Student: Which surface of the JAB1/MPN/MOV34 metalloenzyme domain-containing protein does this nanobody cover?

Target: MTNIATWVLKAVPGDCKSTIGHVVIESSTYNGVWKEIDQDKNMVIVGWYHSHPNIGIFLSGTDKRNMRLYHYKPYQIAIVIDPIQNLRGTFGWQNGKLKRLGDRSIIFGGDYKKYFHGNRKYGDKFSWENENIILKKVYISKDAVNTMEDHTRQGIPYEVGGLLIGRPSIIENEQ

Starting nanobody: EVQLVESGGGVVQPGGSLRLSCVASRISVSLNAMAWYRQTPGNQRDWLATIFVNGKLLYADSVKGRFTVSRDNAKNTVYLQMNSLRPEDTALYYCRDQDNAYWGQGTLVTVSS

A model of the two together, with the target as the first chain:
């Protein structure tokens, strides 16, 4: 059993087609994100976010299908924001099933550079195809939080979304 | 270690076609989004196309309609079919595991008379 953390370093607002309860992120957004992360070869897409103005925090059936199509790695997540009710939730893979992560698993305002400069046991690439992977922690940078909150607030009353850039790590100091 | 090995590059005349292959080891092309990039000297690598796990395809506008990505899960191989090649398609072509950020070594494509 391997415990991991997901570090969300940046949120990238997308050009989105919005329907009732659904957001489709356009290929131009993927292209822009892939160009950006090519400059840091340790960075990957770690998930996506979208807004649910005044309808609360959940993943619709279409949202779950979107996870299975585009965000299926054990470290990939969905962040859902309700900018009207001021609610937020994070969903991730737990034993192959999408689950809302508990509040204790989510750390806001983390400093990615300070963490990785002070902890050299993470960061090596390896196969994430291990079926015994447990996502324990999600660290969300201040910049990513601010970007998502600004974007989703400015998008009211429509659903908007985007992609999350960051890096997974292995948690070696287990309980 | 993960290895991605591209092949199929060569010299071809304008208007011609080539098919590139990327054979993967230690990862499954059926379980990872796979992509093609290209790079000319002095420039950043340009994203061309991605095939996601369930077969969803994304293409850069510059190659849409001319390039096609496919894969053969039994051979653990991803392909790039390049048609209607132009001199500006001359580049080093790379395969990438988009989910895990692994790169191949590249295969050279030269389009010239």
């Amino acid at each position: 059993m391997t415990n991991i953390a997901t570090w969300v370093l940046k949120a990238v607002p997308g050009d989105c087609k919005s329907t009732i309860g659904h957001v489709v992120i356009e290929s131009s957004t993927y292209n822009g994100v892939w160009k950006e992360i090519d400059q840091d070869k340790n960075m990957v897409i770690v998930g996506w976010y979208h807004s649910h103005p005044n309808i609360g925090i959940f993943l619709s059936g279409t949202d779950k299908r979107n996870m299975r199509l585009y965000h299926y790695k054990p470290y990939q997540i969905a962040i859902v924001i309700d900018p009207i009710q001021n609610l937020r939730g994070t969903f991730g893979w737990q034993n192959g099933k999408l689950k809302r992560l508990g509040d204790r698993s989510i750390i806001f305002g983390g400093d990615y550079k300070k963490y990785f400069h002070g902890n050299r046991k993470y960061g090596d690439k390896f196969s994430w195809e291990n079926e015994n992977i447990i996502l324990k922690k999600v660290y969300i940078s201040k910049d990513a939080v601010n970007t998502m909150e600004d974007h989703t607030r400015q998008g009211i009353p429509y659903e908007v979304g985007g992609l999350l850039i960051g890096r997974p790590s292995i948690i070696e100091n287990e309980q | 270690e993960v290895q991605l090995v591209e092949s199929g590059g060569g010299v071809v005349q304008p208007g011609g076609s080539l098919r590139l292959s990327c054979v993967a080891s230690r990862i499954s092309v059926s379980l990872n989004a796979m992509a093609w990039y290209r790079q000319t000297p002095g420039n950043q690598r340009d994203w061309l196309a991605t095939i996601f796990v369930n077969g969803k395809l994304l293409y850069a506008d510059s190659v849409k309609g001319r390039f096609t990505v496919s894969r053969d899960n039994a051979k653990n191989t991803v392909y790039l079919q390049m048609n209607s090649l132009r001199p500006e398609d001359t580049a080093l072509y790379y395969c990438r595991d988009q989910d895990n950020a692994y790169w191949g070594q590249g295969t050279l494509v030269t389009v010239s008379s």

Tutor: It covers a largely helical patch including Tyr30, Trp34, Asp38, Leu69 and Tyr70, plus loop residues such as Tyr72, Lys73 and Glu129. Every structure and outcome here is computed, not measured. Numbering is sequential along each chain, without an antibody scheme. Each round modifies the parent, the best design so far.

Student: What does p.Asp99Ile do to the binder?

Tutor: Asp99, in CDR3, hydrogen-bonds to target Tyr72 and Tyr75 and touches Lys73. Predicted binding is much weaker. No reliable pose emerges, suggesting that this site needs aspartate's polarity or charge.

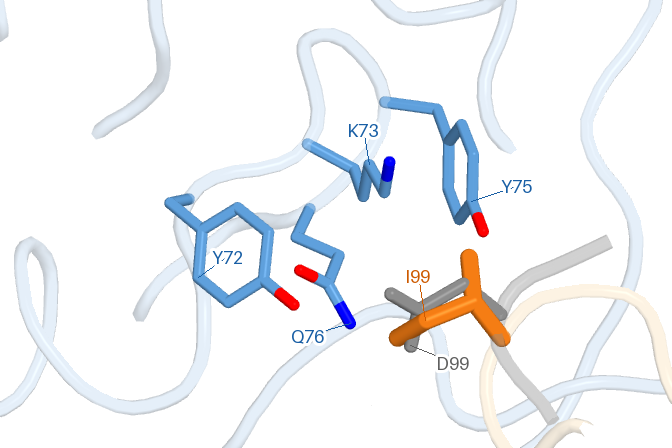
Binder p.Asp99Ile near target Tyr72 and Lys73, with the old side chain gray, the new orange and target residues blue. In every panel, a dashed line is a polar contact in that particular model; the text counts only contacts that most of the models share.

Student: And p.Asp99Arg?

Tutor: Replacing that same aspartate is expected to reduce affinity greatly. The binder's placement is uncertain; arginine may repel target Lys73.

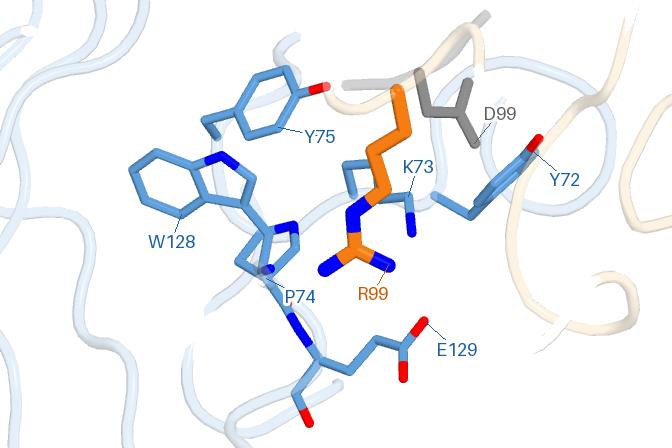
Binder p.Asp99Arg overlaid on the parent's pose, near target Tyr72 and Lys73.

Student: What about p.Ala101Gly?

Tutor: Ala101, in CDR3, grazes target Lys41, Met43 and Val44. The substitution is expected to help, and joins the parent. Glycine makes no stable contact, while binder Phe52 gains target Tyr72 and binder Leu58 loses target Trp34. The loop may settle more easily, but the contacts offer no clear explanation.

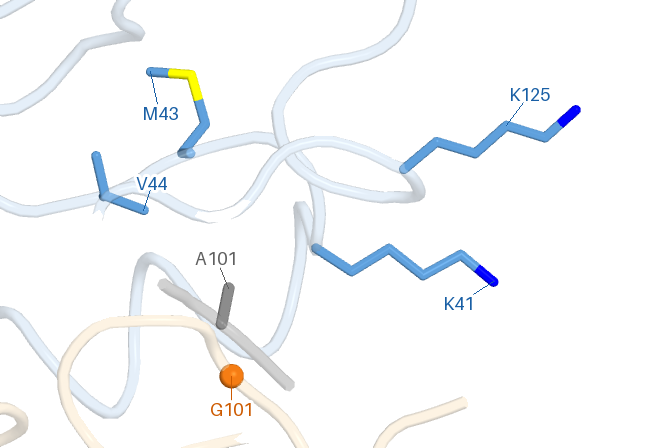
Binder p.Ala101Gly near target Lys41, Met43 and Val44.

Student: How does p.Lys56Ser + p.Asp99Tyr fare?

Tutor: Lys56, in CDR2, rests on target Tyr70; Asp99 hydrogen-bonds to target Tyr72 and now forms a salt bridge with Lys73. Predicted binding is far weaker, without a dependable pose. Losing the negative charge is a plausible cause, though position 56 may contribute.

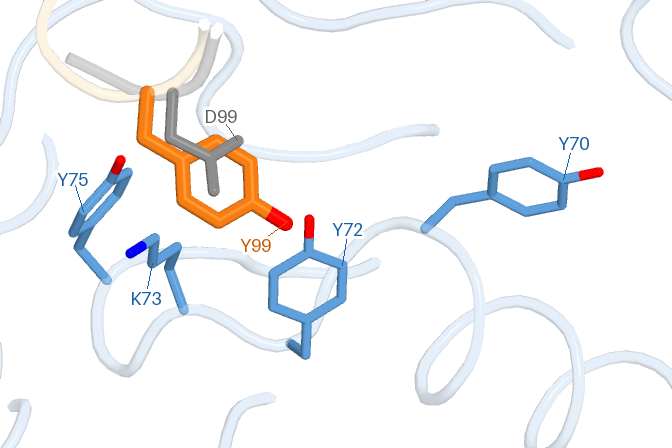
Binder p.Asp99Tyr overlaid on the parent's pose, near target Tyr72 and Lys73.

Student: And p.Asn32Asp + p.Phe52Ser?

Tutor: Asn32, in CDR1, hydrogen-bonds to target Lys73 and Glu129; Phe52, in CDR2, sits among target Trp34, Tyr70 and Tyr72. This pair is expected to hurt badly. No convincing complex appears. Serine probably leaves the aromatic cluster unfilled, and aspartate may repel Glu129.

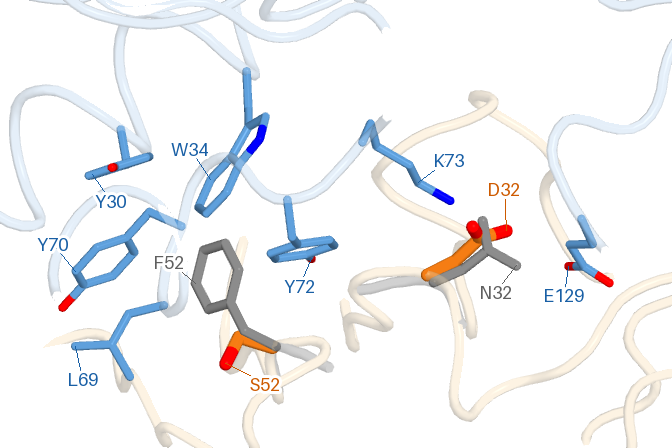
Binder p.Asn32Asp + p.Phe52Ser overlaid on the parent's pose, near target Trp34, Tyr72 and Glu129.

Student: What happens with p.Asn54Pro + p.Leu58Phe?

Tutor: In CDR2, Asn54 brushes target Arg68 and Leu69, while Leu58 lies against target Ser27 and Tyr30. Predicted binding is weaker. Proline meets target Leu69 and phenylalanine meets Tyr30 and Trp34, but the binder shifts, losing its salt bridges to Asp38 and Lys73. The larger ring may force that movement.

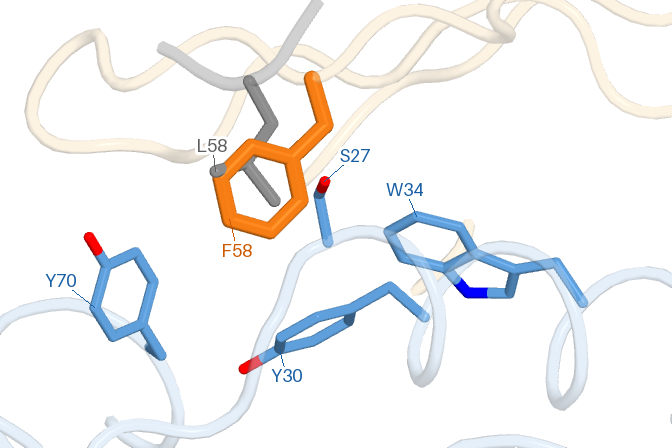
Binder p.Leu58Phe near target Ser27, Tyr30 and Trp34.

Student: What of p.Ala33Arg + p.Phe52Gln?

Tutor: Ala33, in CDR1, skims target Tyr72, and Phe52 occupies the aromatic cluster. Together these substitutions are expected to reduce affinity sharply. The pose is unresolved; crowding by arginine or loss of the ring could be responsible.

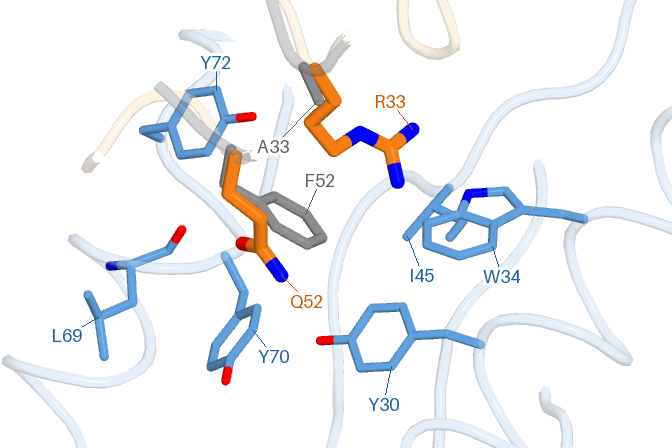
Binder p.Ala33Arg + p.Phe52Gln overlaid on the parent's pose, near target Trp34 and Tyr72.

Student: And p.Lys56Trp + p.Gln98Leu?

Tutor: Lys56 contacts target Tyr70, and Gln98, in CDR3, contacts target Trp34. Predicted binding is much weaker. With no trustworthy pose, the cause is unclear, though tryptophan may be too bulky.

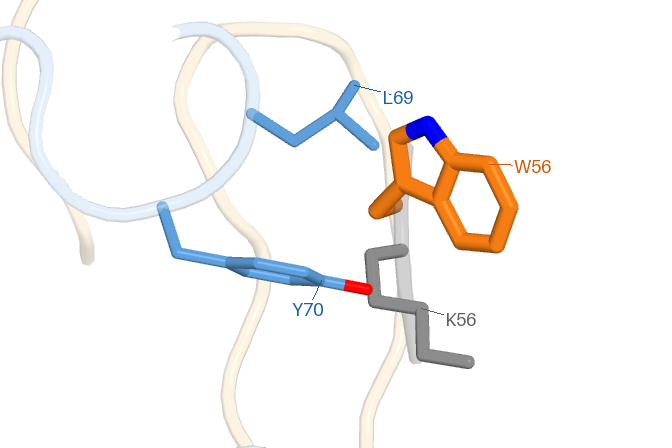
Binder p.Lys56Trp near target Leu69 and Tyr70.

Student: How about p.Ser28Lys + p.Gln98Phe?

Tutor: Ser28, in CDR1, just reaches target Glu129, while Gln98 leans on target Trp34. The combination is expected to hurt considerably. Lysine finds no steady partner, and phenylalanine meets target Tyr30 and Ile45. The pose moves, pulling binder Thr50 and Phe52 off Trp34, which probably outweighs the new packing.

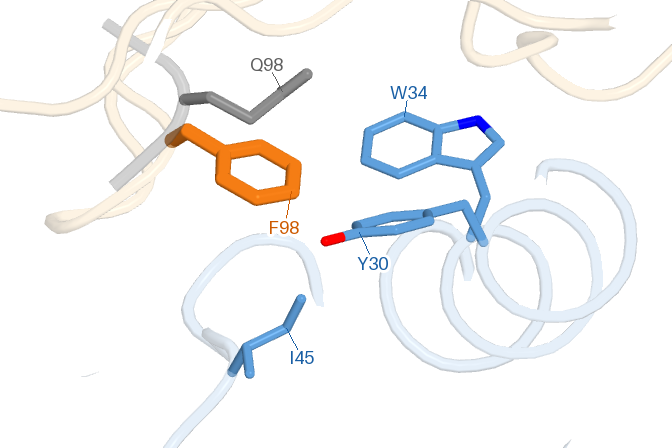
Binder p.Gln98Phe near target Tyr30, Trp34 and Ile45.

Student: What does p.Lys56Val + p.Leu58Gln do?

Tutor: Lys56 touches target Tyr70; Leu58 touches target Ser27 and Tyr30. Predicted binding is weaker. Valine keeps Tyr70 and glutamine hydrogen-bonds to Tyr30, yet binder Thr50 and Phe52 again slide off target Trp34. The added bond apparently cannot compensate.

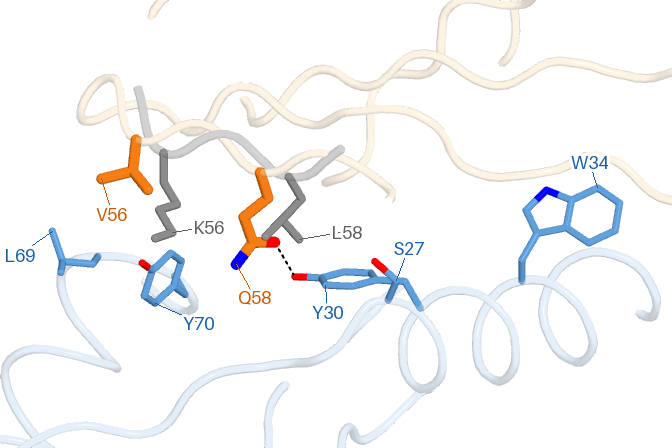
Binder p.Lys56Val + p.Leu58Gln near target Tyr30 and Tyr70.

Student: And p.Phe52Gln + p.Tyr59Trp?

Tutor: Phe52 nestles against target Trp34, Tyr70 and Tyr72, whereas binder Tyr59 hardly reaches target Ser27. The pair is expected to reduce affinity greatly. No credible pose results. Losing the phenylalanine ring is again the suspect, although its effect is not isolated.

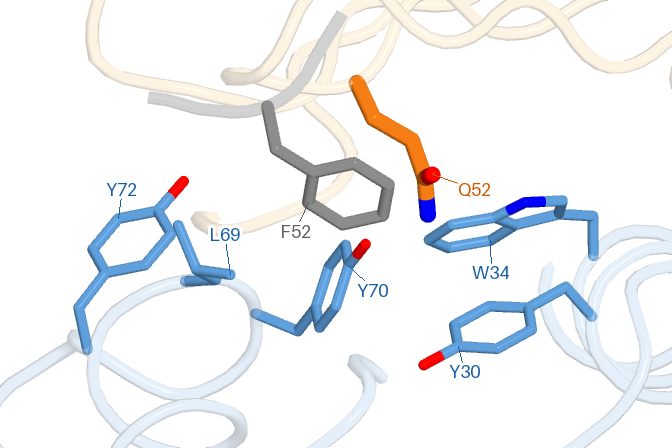
Binder p.Phe52Gln near target Trp34, Tyr70 and Tyr72.

Student: What about p.Ser28Thr + p.Asn54Pro?

Tutor: Both old residues make only glancing contacts, Ser28 with target Glu129 and Asn54 with target Arg68 and Leu69. Predicted binding is much stronger, and this becomes the parent. Threonine has no lasting contact, but proline fits against target Leu69 and Tyr72. Binder Val53 and Tyr59 gain backbone hydrogen bonds to target Tyr72 and Ser27 respectively, while CDR1 loses those it made to Lys73. Proline may steady CDR2, although its earlier pairing with p.Leu58Phe shows that the accompanying substitution matters.

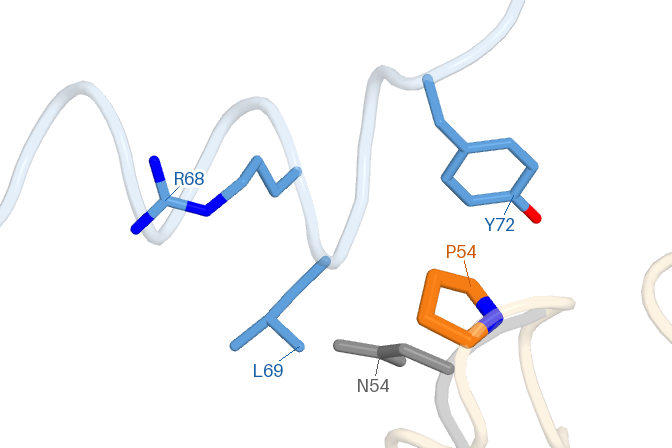
Binder p.Asn54Pro near target Arg68, Leu69 and Tyr72.

Student: How does p.Val53Phe + p.Pro54Val fare?

Tutor: Both old residues touch target Tyr72, and Pro54 also meets target Leu69. This is expected to hurt severely. Phenylalanine preserves the packing and backbone bond at position 53, but Val54 reaches only Leu69, and the bond to target Ser27 disappears. Proline's shape may be what is missing.

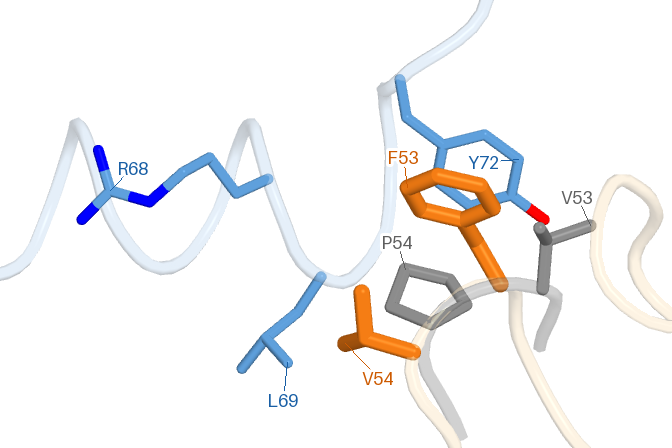
Binder p.Val53Phe + p.Pro54Val near target Leu69 and Tyr72.

Student: And p.Pro54Leu + p.Asn100Arg?

Tutor: Pro54 spans target Leu69 and Tyr72; Asn100, in CDR3, has no regular partner. Predicted binding is weaker. Arginine finds no partner either, and leucine trades Tyr72 for target Arg68, perhaps a poorer fit.

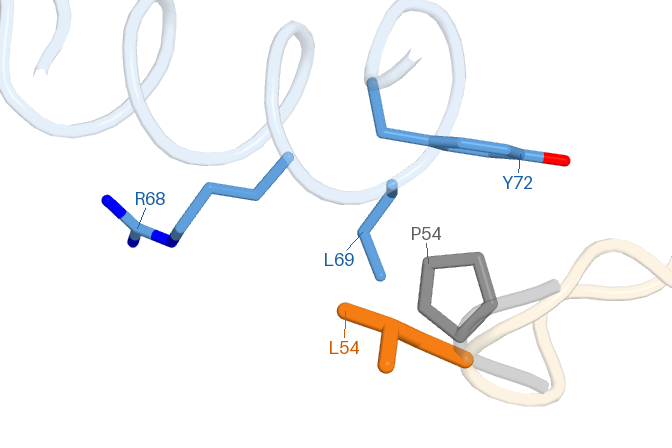
Binder p.Pro54Leu near target Arg68, Leu69 and Tyr72.

Student: What happens with p.Asn32Arg + p.Arg96Lys?

Tutor: Asn32 now only grazes target Lys73, and Arg96, in CDR3, forms a salt bridge with target Asp38. The pair is expected to enhance affinity, so both enter the parent. Lysine keeps the bridge, and Arg32 brushes target Glu129. Charge attraction might contribute, but these contacts do not really explain the gain.

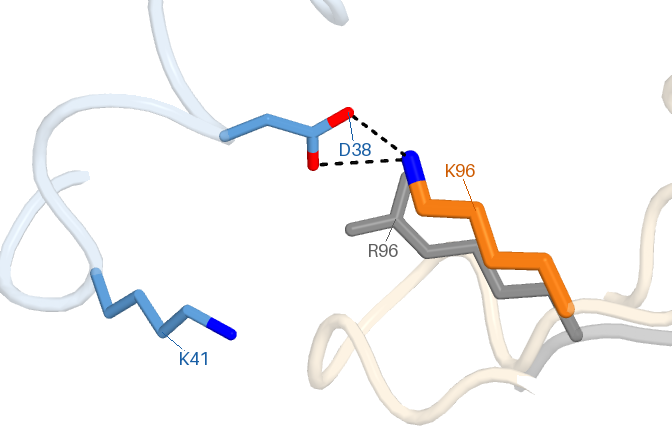
Binder p.Arg96Lys near target Asp38 and Lys41.

Student: What about p.Pro54Ala?

Tutor: Pro54 still rests on target Leu69 and Tyr72. With alanine, predicted binding is weaker. It merely skims target Arg68 and Leu69, and binder Val53 loses its backbone bond to Tyr72. This isolates proline's contribution, which likely combines packing with holding the neighboring backbone in place.

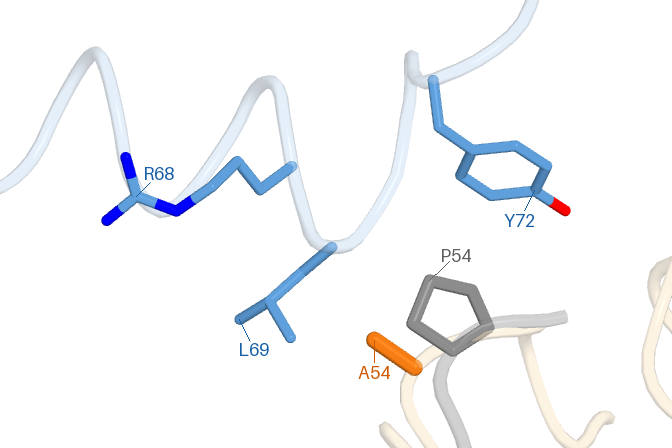
Binder p.Pro54Ala near target Arg68, Leu69 and Tyr72.

Student: And p.Phe52Leu + p.Gly101Asp?

Tutor: Phe52 contacts target Tyr30, Trp34, Tyr70 and Tyr72; Gly101 lightly touches target Lys41. These substitutions are expected to reduce affinity steeply, and no reliable pose remains. Leucine may be an inadequate replacement for a flat ring, or position 101 may need to stay small.

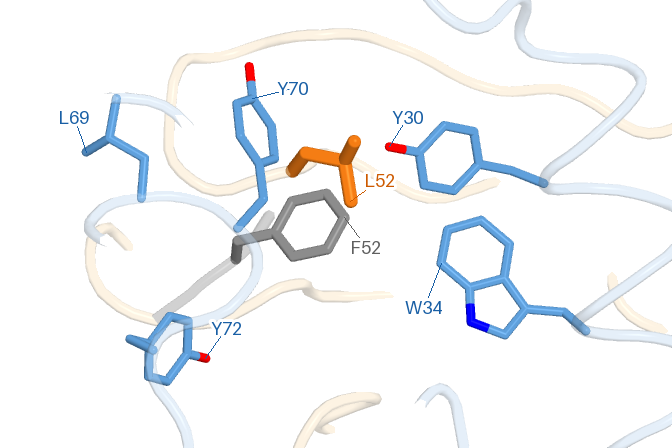
Binder p.Phe52Leu near target Tyr30, Trp34, Tyr70 and Tyr72.

Student: How about p.Leu31Phe + p.Tyr59Phe?

Tutor: Leu31, in CDR1, lies against target Glu129, and Tyr59 just brushes target Ser27. Predicted binding is essentially unchanged, so the parent stays. Phe31 keeps the Glu129 contact and Phe59 makes a backbone bond to Ser27, suggesting some tolerance at both positions.

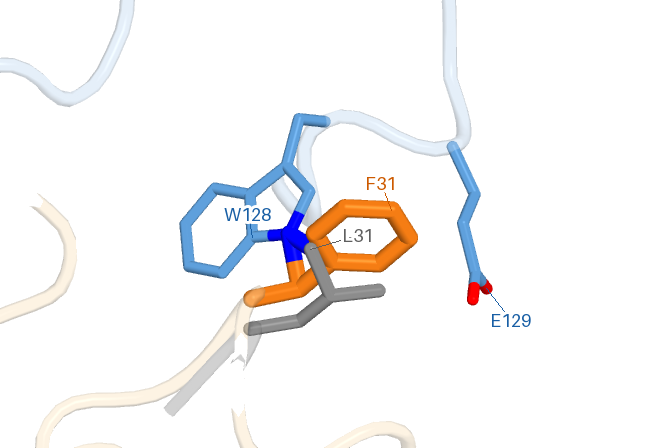
Binder p.Leu31Phe near target Trp128 and Glu129.

Student: Which design comes out best?

Tutor: It carries p.Ser28Thr + p.Asn32Arg + p.Asn54Pro + p.Arg96Lys + p.Ala101Gly. Its interface is confidently modelled, and predicted binding is much stronger than at the start.

Final nanobody: EVQLVESGGGVVQPGGSLRLSCVASRITVSLRAMAWYRQTPGNQRDWLATIFVPGKLLYADSVKGRFTVSRDNAKNTVYLQMNSLRPEDTALYYCKDQDNGYWGQGTLVTVSS

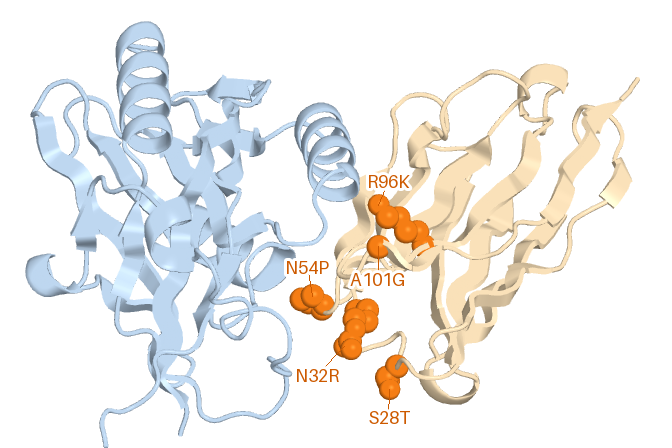
The final complex, with the target pale blue, the binder pale orange and side chains that differ from the start as orange spheres.

Student: What does this target want from a binder?

Tutor: The predictions favor an aromatic ring at binder position 52, set among target Tyr30, Trp34, Tyr70 and Tyr72, though every replacement of Phe52 comes with a second substitution. Around it, binder Trp47, Thr50 and Gln98 cover target Trp34, while binder Lys56 and Leu58 rest on target Tyr70 and Tyr30 respectively.

They also favor a rigid proline at binder position 54, glycine at 101, and complementary charges: binder Lys96 opposite target Asp38, and binder Asp99 opposite target Lys73. They disfavor hydrophobic or positive residues at 99, and new contacts gained at the cost of those salt bridges or the packing around Trp34.